A nanobody against a HigA family antidote protein

The starting design was a nanobody of 126 residues that rested against its target, a bacterial addiction module antidote protein of the HigA family, almost entirely through its CDR3 loop. All structures and outcomes described here were predicted by computation, and none was measured in an experiment.

Target sequence: MSKSSTTMPDNDQLPNPHPGEILLEEFLEPLALSQNALARAIDVPPRRINEIVMGKRAITADTDLRLARYFGMSEGFFLGLQADYDLMQRRRELGEQLERIAPRAA

Starting nanobody sequence: EVQLVESGGGVVQPGGSLRLSCAASGFTFSKYLMYWYRQAAGIERELIASISSDGSTYYVDSVKGRFTISRDNSENTMYLQMNSLRAEDTGLYYCARGFRRRLGLRSERLRELLYWGQGTLVTVSS

Residues are numbered sequentially along each chain, not by an antibody convention. Early in CDR3, R100 and R101 formed salt bridges with the target's E29, E21 and E25, while L103 lay against target P17. Further along, R106 touched target M88, S107 and R109 engaged target D84, and E112 hydrogen bonded to target S74. The binder's L110 and L113 covered the target's L81, F27 and F77. In CDR2, Y58 rested on target M8. Each trial made a replacement in the best design so far, called the parent.

The first trial replaced R with Y at position 101, and the variant was predicted to come out behind the parent. R101 had paired with target E21 and E25, leaned on P17 and hydrogen bonded through its backbone to E26. The tyrosine variant could not be placed with confidence, but removing a positive charge from beside these glutamates was a likely cost.

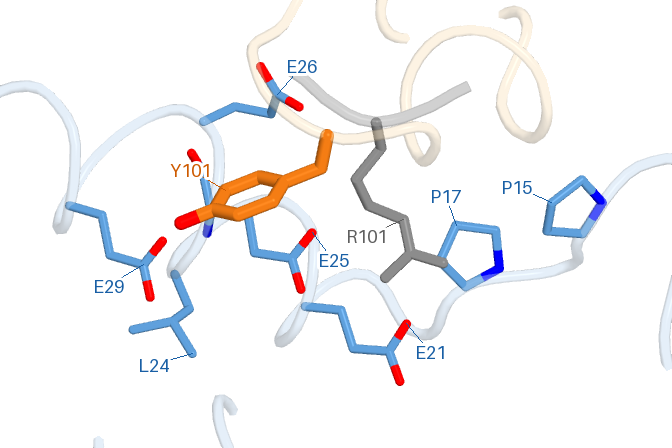
R to Y at position 101, laid onto the parent's pose, with the old side chain gray, the new one orange and target residues, including E21 and E25, blue. In every panel, a dashed line is a polar contact in that particular model; only those that persist from model to model count as bonds in the text.

R to P at position 101 was judged destabilizing for predicted binding, and it too gave no reliable pose. Proline has neither a charge nor a backbone amide hydrogen, so it was probably a poor partner for the acidic patch that the arginine had faced.

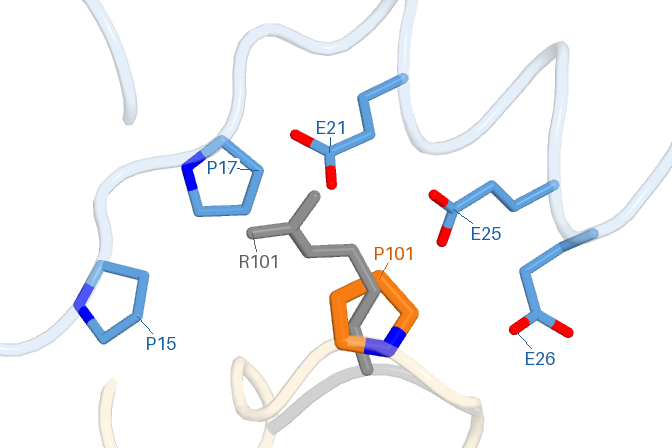
R to P at position 101, with target P17, E21, E25 and E26.

Next to the parent, the variant with R to L at position 102 was predicted to bind worse. R102 had only grazed target P15, and the leucine variant had no dependable placement, so the contacts did not explain the loss.

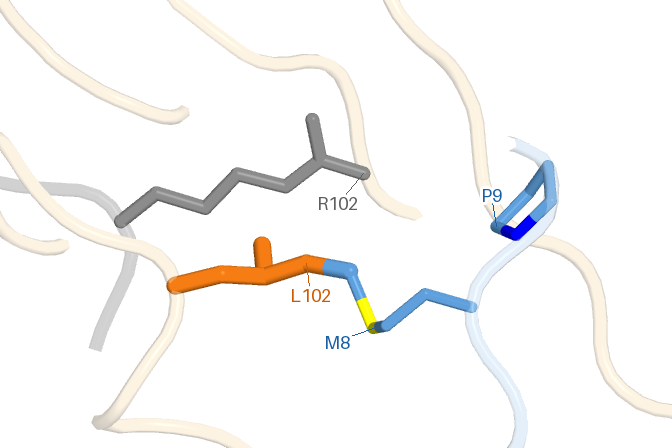
R to L at position 102, with target M8 and P9.

Where R was replaced by G at position 100, modelled affinity slipped. R100 had formed a salt bridge with target E29, rested on P30 and made hydrogen bonds with the backbone of E25 and, through its own backbone, with E26. The variant's pose was uncertain. Glycine presumably gave up the side chain's hold and loosened the loop as well.

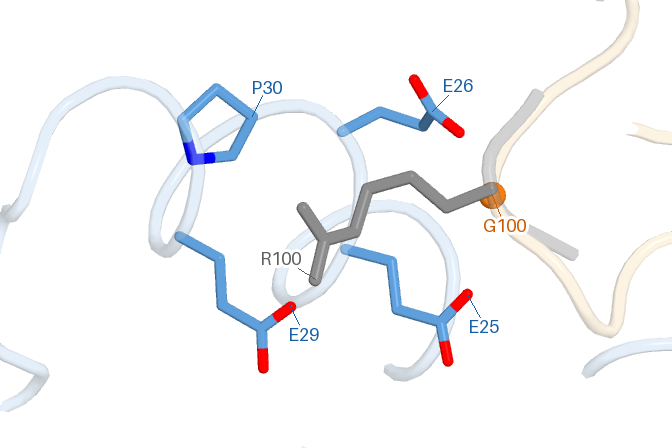
R to G at position 100, with target E25, E26, E29 and P30.

With R to N at position 102, the design was expected to come out ahead of the parent. The binder shifted on the target, yet asparagine brushed target P15 as lightly as arginine had. The benefit may have come from the shape of the loop, since no new contact at this position accounted for it. This variant became the parent.

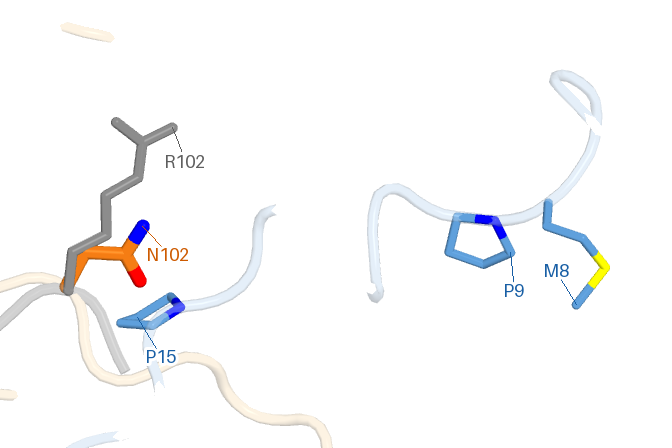
R to N at position 102, with target M8, P9 and P15.

For F to R at position 99, the computed verdict was strongly destabilizing for binding. F99 had made only glancing contact with target E26. An arginine might seem a natural partner for that glutamate, but no trustworthy pose emerged, which suggested that charge matching was not the main requirement here.

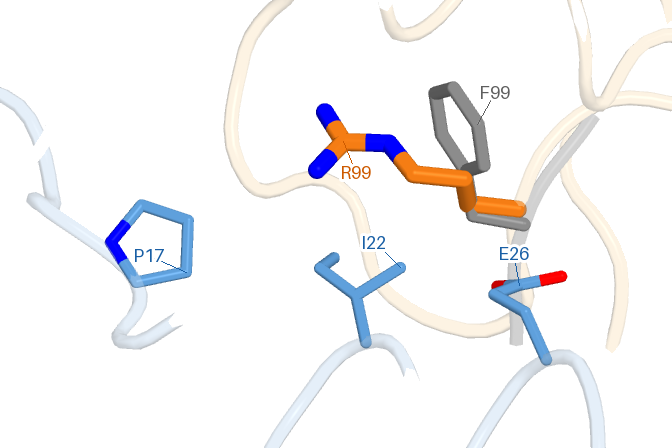
F to R at position 99, with target P17, I22 and E26.

Compared with the parent, the variant with R to D at position 101 was predicted to bind far worse. R101 had retained its salt bridges to target E21 and E25, whereas the aspartate variant could not be positioned reliably. A carboxylate facing these glutamates would be expected to turn attraction into repulsion.

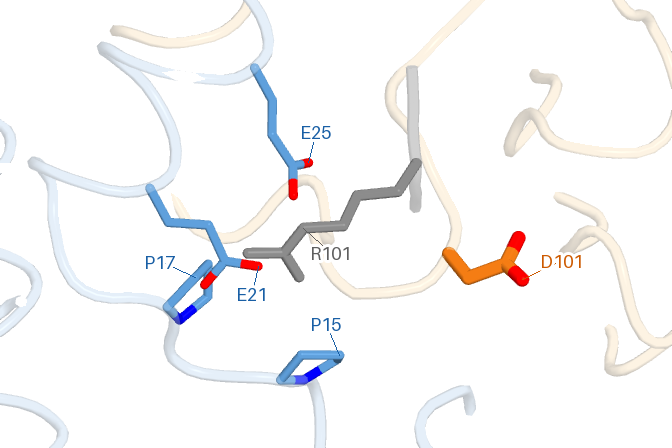
R to D at position 101, with target P15, P17, E21 and E25.

Where S was replaced by Y at position 107, predicted affinity fell steeply. The serine had hydrogen bonded to target D84. A large aromatic ring may have been hard to accommodate in its place, although the variant's pose was too uncertain to show this.

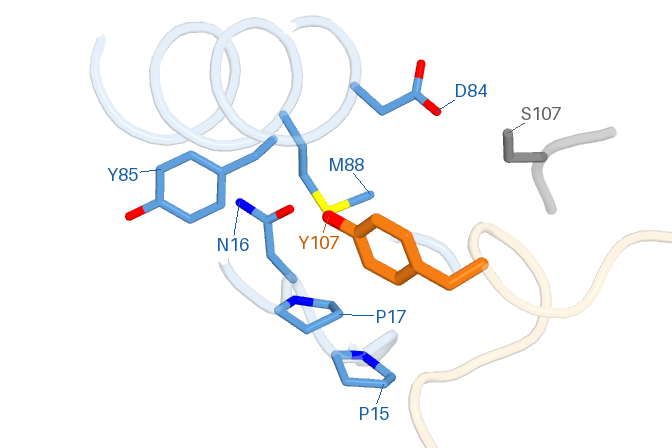
S to Y at position 107, laid onto the parent's pose, with target P17, D84, Y85 and M88.

The variant with N to G at position 102 was predicted to finish far behind the parent. N102 had scarcely reached target P15, and the glycine variant had no secure placement. With asparagine favored over arginine, leucine and glycine despite so little contact, this position probably acted through the conformation of the loop.

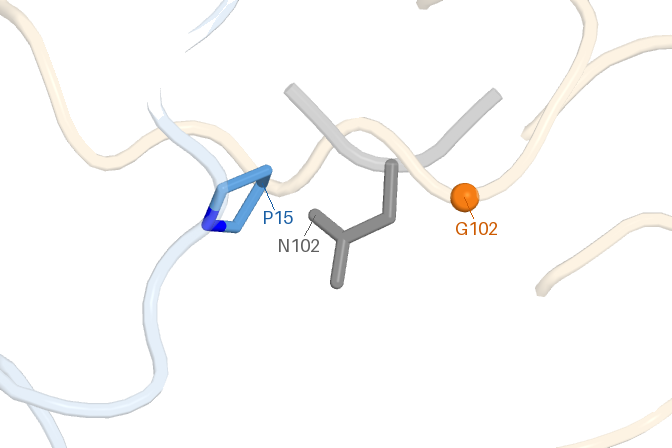
N to G at position 102, laid onto the parent's pose, with target P15.

F to P at position 99 was judged stabilizing for predicted binding. Like phenylalanine, proline only skimmed target E26, but its neighbors changed their contacts. Binder R100 now lay against target E26, L103 against target I22, and L105 against target L81. In exchange, R106 left target L14, and the hydrogen bonds from S107 to target D84 and from R109 to the backbone of target G80 disappeared. Proline restricts the backbone, and it may have held the loop in a shape that presented the leucines well. The replacement was carried forward alongside N102.

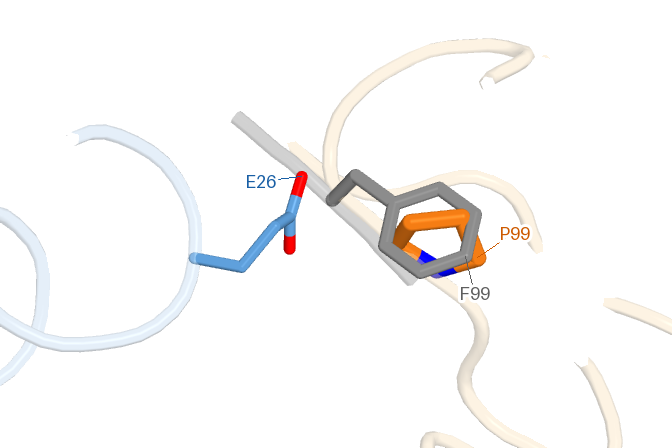
F to P at position 99, with target E26.

Next to this new parent, the variant with P to M at position 99 was modelled as binding far worse. Methionine made fuller contact with target E26, and in the shifted pose binder E112 gained contacts with target M73 and the backbone of S74. However, R100 no longer lay against target E26, and L105 came away from target L81. More contact at the replaced residue apparently could not make up for losing proline's constraint.

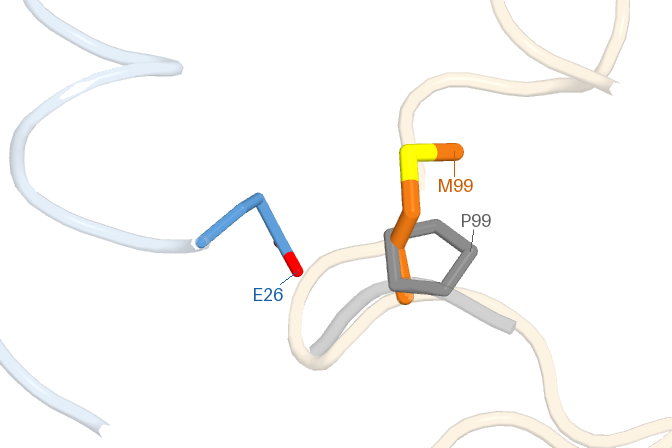
P to M at position 99, with target E26.

Where E was replaced by Q at position 112, computed affinity declined. Both side chains rested on target F77, but only glutamate hydrogen bonded to target S74. The pose moved, bringing binder L110 onto target L81 while L105 left it and L103 left target I22. A carboxylate is a stronger hydrogen bond acceptor than an amide, and it may have helped to pin this end of the loop.

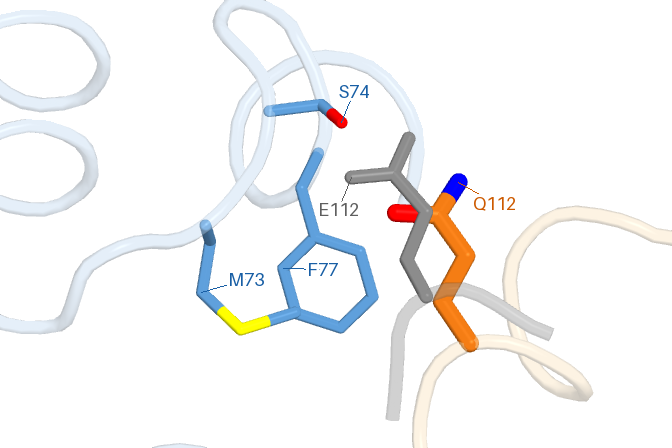
E to Q at position 112, with target M73, S74 and F77.

With S to E at position 107, the design was predicted to come out ahead of the parent. By this stage the serine had no persistent contact with the target, and glutamate made none either. The pose shifted and binder R100 lost its packing against target E26, so the contacts offered no explanation for the gain. E107 joined P99 and N102 in the parent.

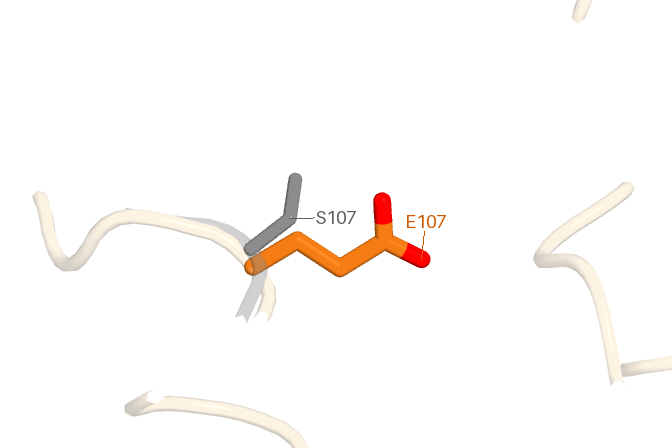
S to E at position 107, with no target residue near enough to be drawn.

For R to S at position 106, the verdict was roughly neutral for predicted binding. The arginine had formed a salt bridge with target D84, whereas serine, in a shifted pose, just brushed the target's S4 and S5. The bridge may have been dispensable because binder R109 also paired with D84. The parent was retained, with R106.

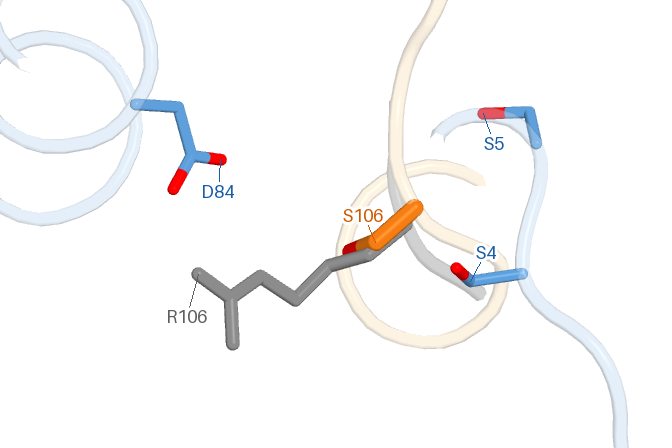
R to S at position 106, with target S4, S5 and D84.

Beside the parent, the variant with P to L at position 99 was expected to bind less well. Proline now sat against target E26, and leucine did the same, but the binder moved, taking L103 off target I22 and L105 off target L81. As with methionine, the losses lay further along the loop, consistent with a shaping role for proline.

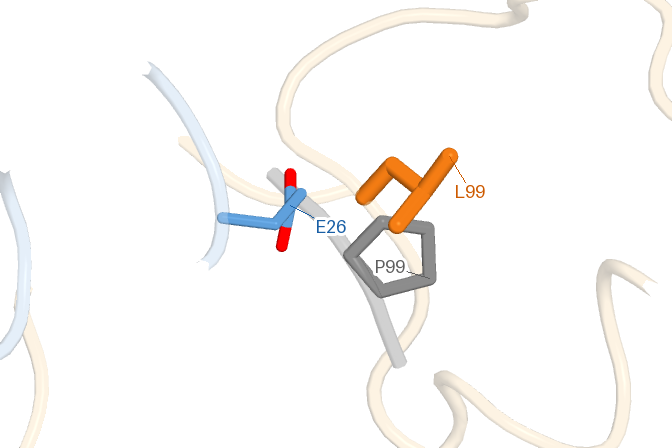
P to L at position 99, with target E26.

Where L was replaced by F at position 113, predicted affinity dropped. Phenylalanine kept the leucine's contacts with target F27 and F77 and also reached I22 and E26. Binder R100 and L103 settled against target E26, but P99 lost that contact, R100 lost its salt bridge to target E29, and L105 left target L81. The larger ring seemed to win its extra surface by displacing useful neighbors.

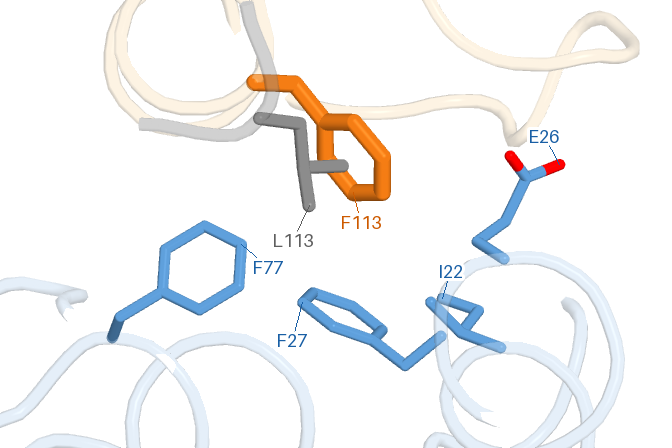
L to F at position 113, with target I22, E26, F27 and F77.

The variant with L to A at position 105 was predicted to fall behind the parent. Leucine had spanned target I22 and L81, while alanine kept no lasting contact. Binder R109 gained some packing against target D84, but this apparently did not repay the loss of buried hydrophobic surface.

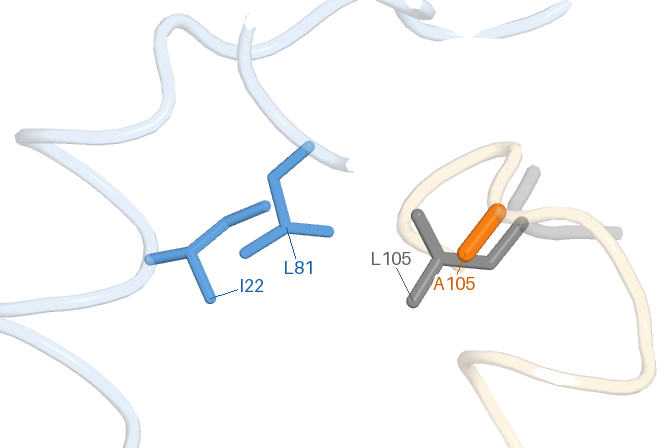
L to A at position 105, with target I22 and L81.

R to P at position 101, now made in the current parent, was judged strongly destabilizing for predicted binding. The salt bridges from this position to target E21 and E25 vanished, and proline found no steady partner. In the shifted pose, binder R100 took over those glutamates but gave up target E29, and L105 lost target L81. One arginine, it seemed, could not cover the whole acidic patch.

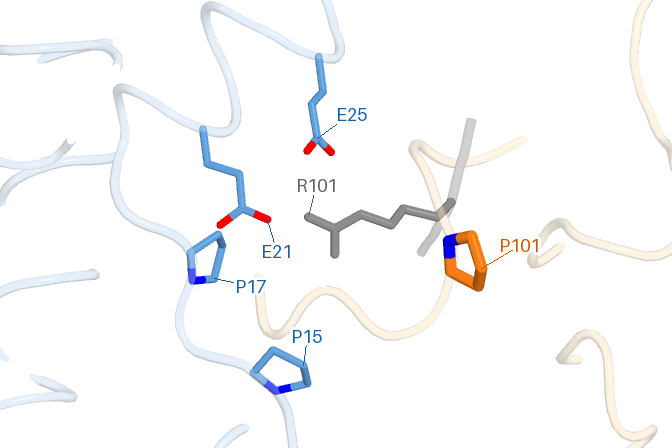
R to P at position 101, with target P15, P17, E21 and E25.

Next to the parent, the variant with L to I at position 103 was predicted to bind worse. Leucine had touched both P17 and I22 of the target. Isoleucine kept only I22, and binder L105 again came off target L81. Since the two side chains are isomers, the loss probably reflected shape, with isoleucine branching closer to the backbone.

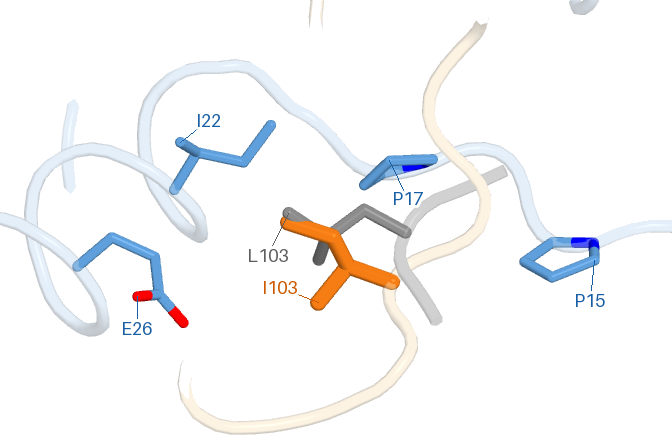
L to I at position 103, with target P15, P17, I22 and E26.

The best design overall carried F to P at position 99, R to N at position 102 and S to E at position 107. It was predicted to bind far better than the starting design, although its modelled interface was only moderately confident.

Final nanobody sequence: EVQLVESGGGVVQPGGSLRLSCAASGFTFSKYLMYWYRQAAGIERELIASISSDGSTYYVDSVKGRFTISRDNSENTMYLQMNSLRAEDTGLYYCARGPRRNLGLREERLRELLYWGQGTLVTVSS

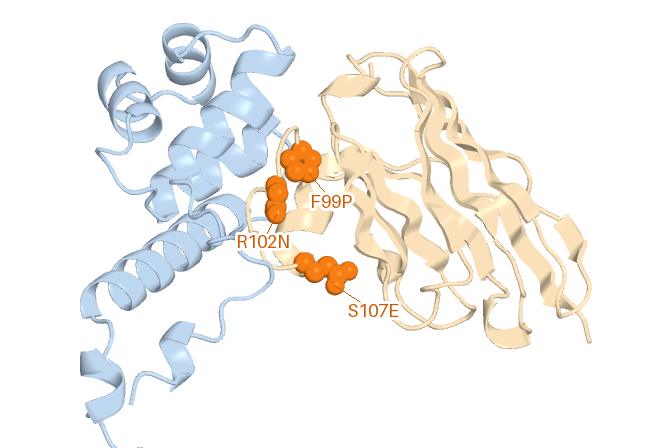
The whole final complex, with the target pale blue, the binder pale orange and the side chains that differ from the start shown as orange spheres.

Against this target, the predictions favored a CDR3 that matched an acidic patch and covered the hydrophobic surface beside it. On the acidic side, they favored arginines at binder positions 100 and 101, the first for target E29 and the second for target E21 and E25. On the hydrophobic side, they favored leucines at 103 for target P17 and I22, at 105 for target I22 and L81, and at 113 for target F27 and F77. Glutamate was preferred to glutamine at 112, opposite target S74. Binder R109 lay across target G80 and L81 and paired with D84, though it was never varied, while R106 could give way to serine with little change.

The predicted gains themselves came from positions with little direct contact: proline at 99, asparagine at 102 and glutamate at 107, perhaps because they influenced how the loop was presented. The predictions argued against removing the positive charge at 100 or 101, reversing it at 101, placing glycine or leucine at 102 or tyrosine at 107, and giving up the proline. They likewise disfavored shrinking, enlarging or rebranching the contact leucines in the ways tried. A larger side chain that touched more of the target brought no predicted benefit when the rest of the loop lost its hold.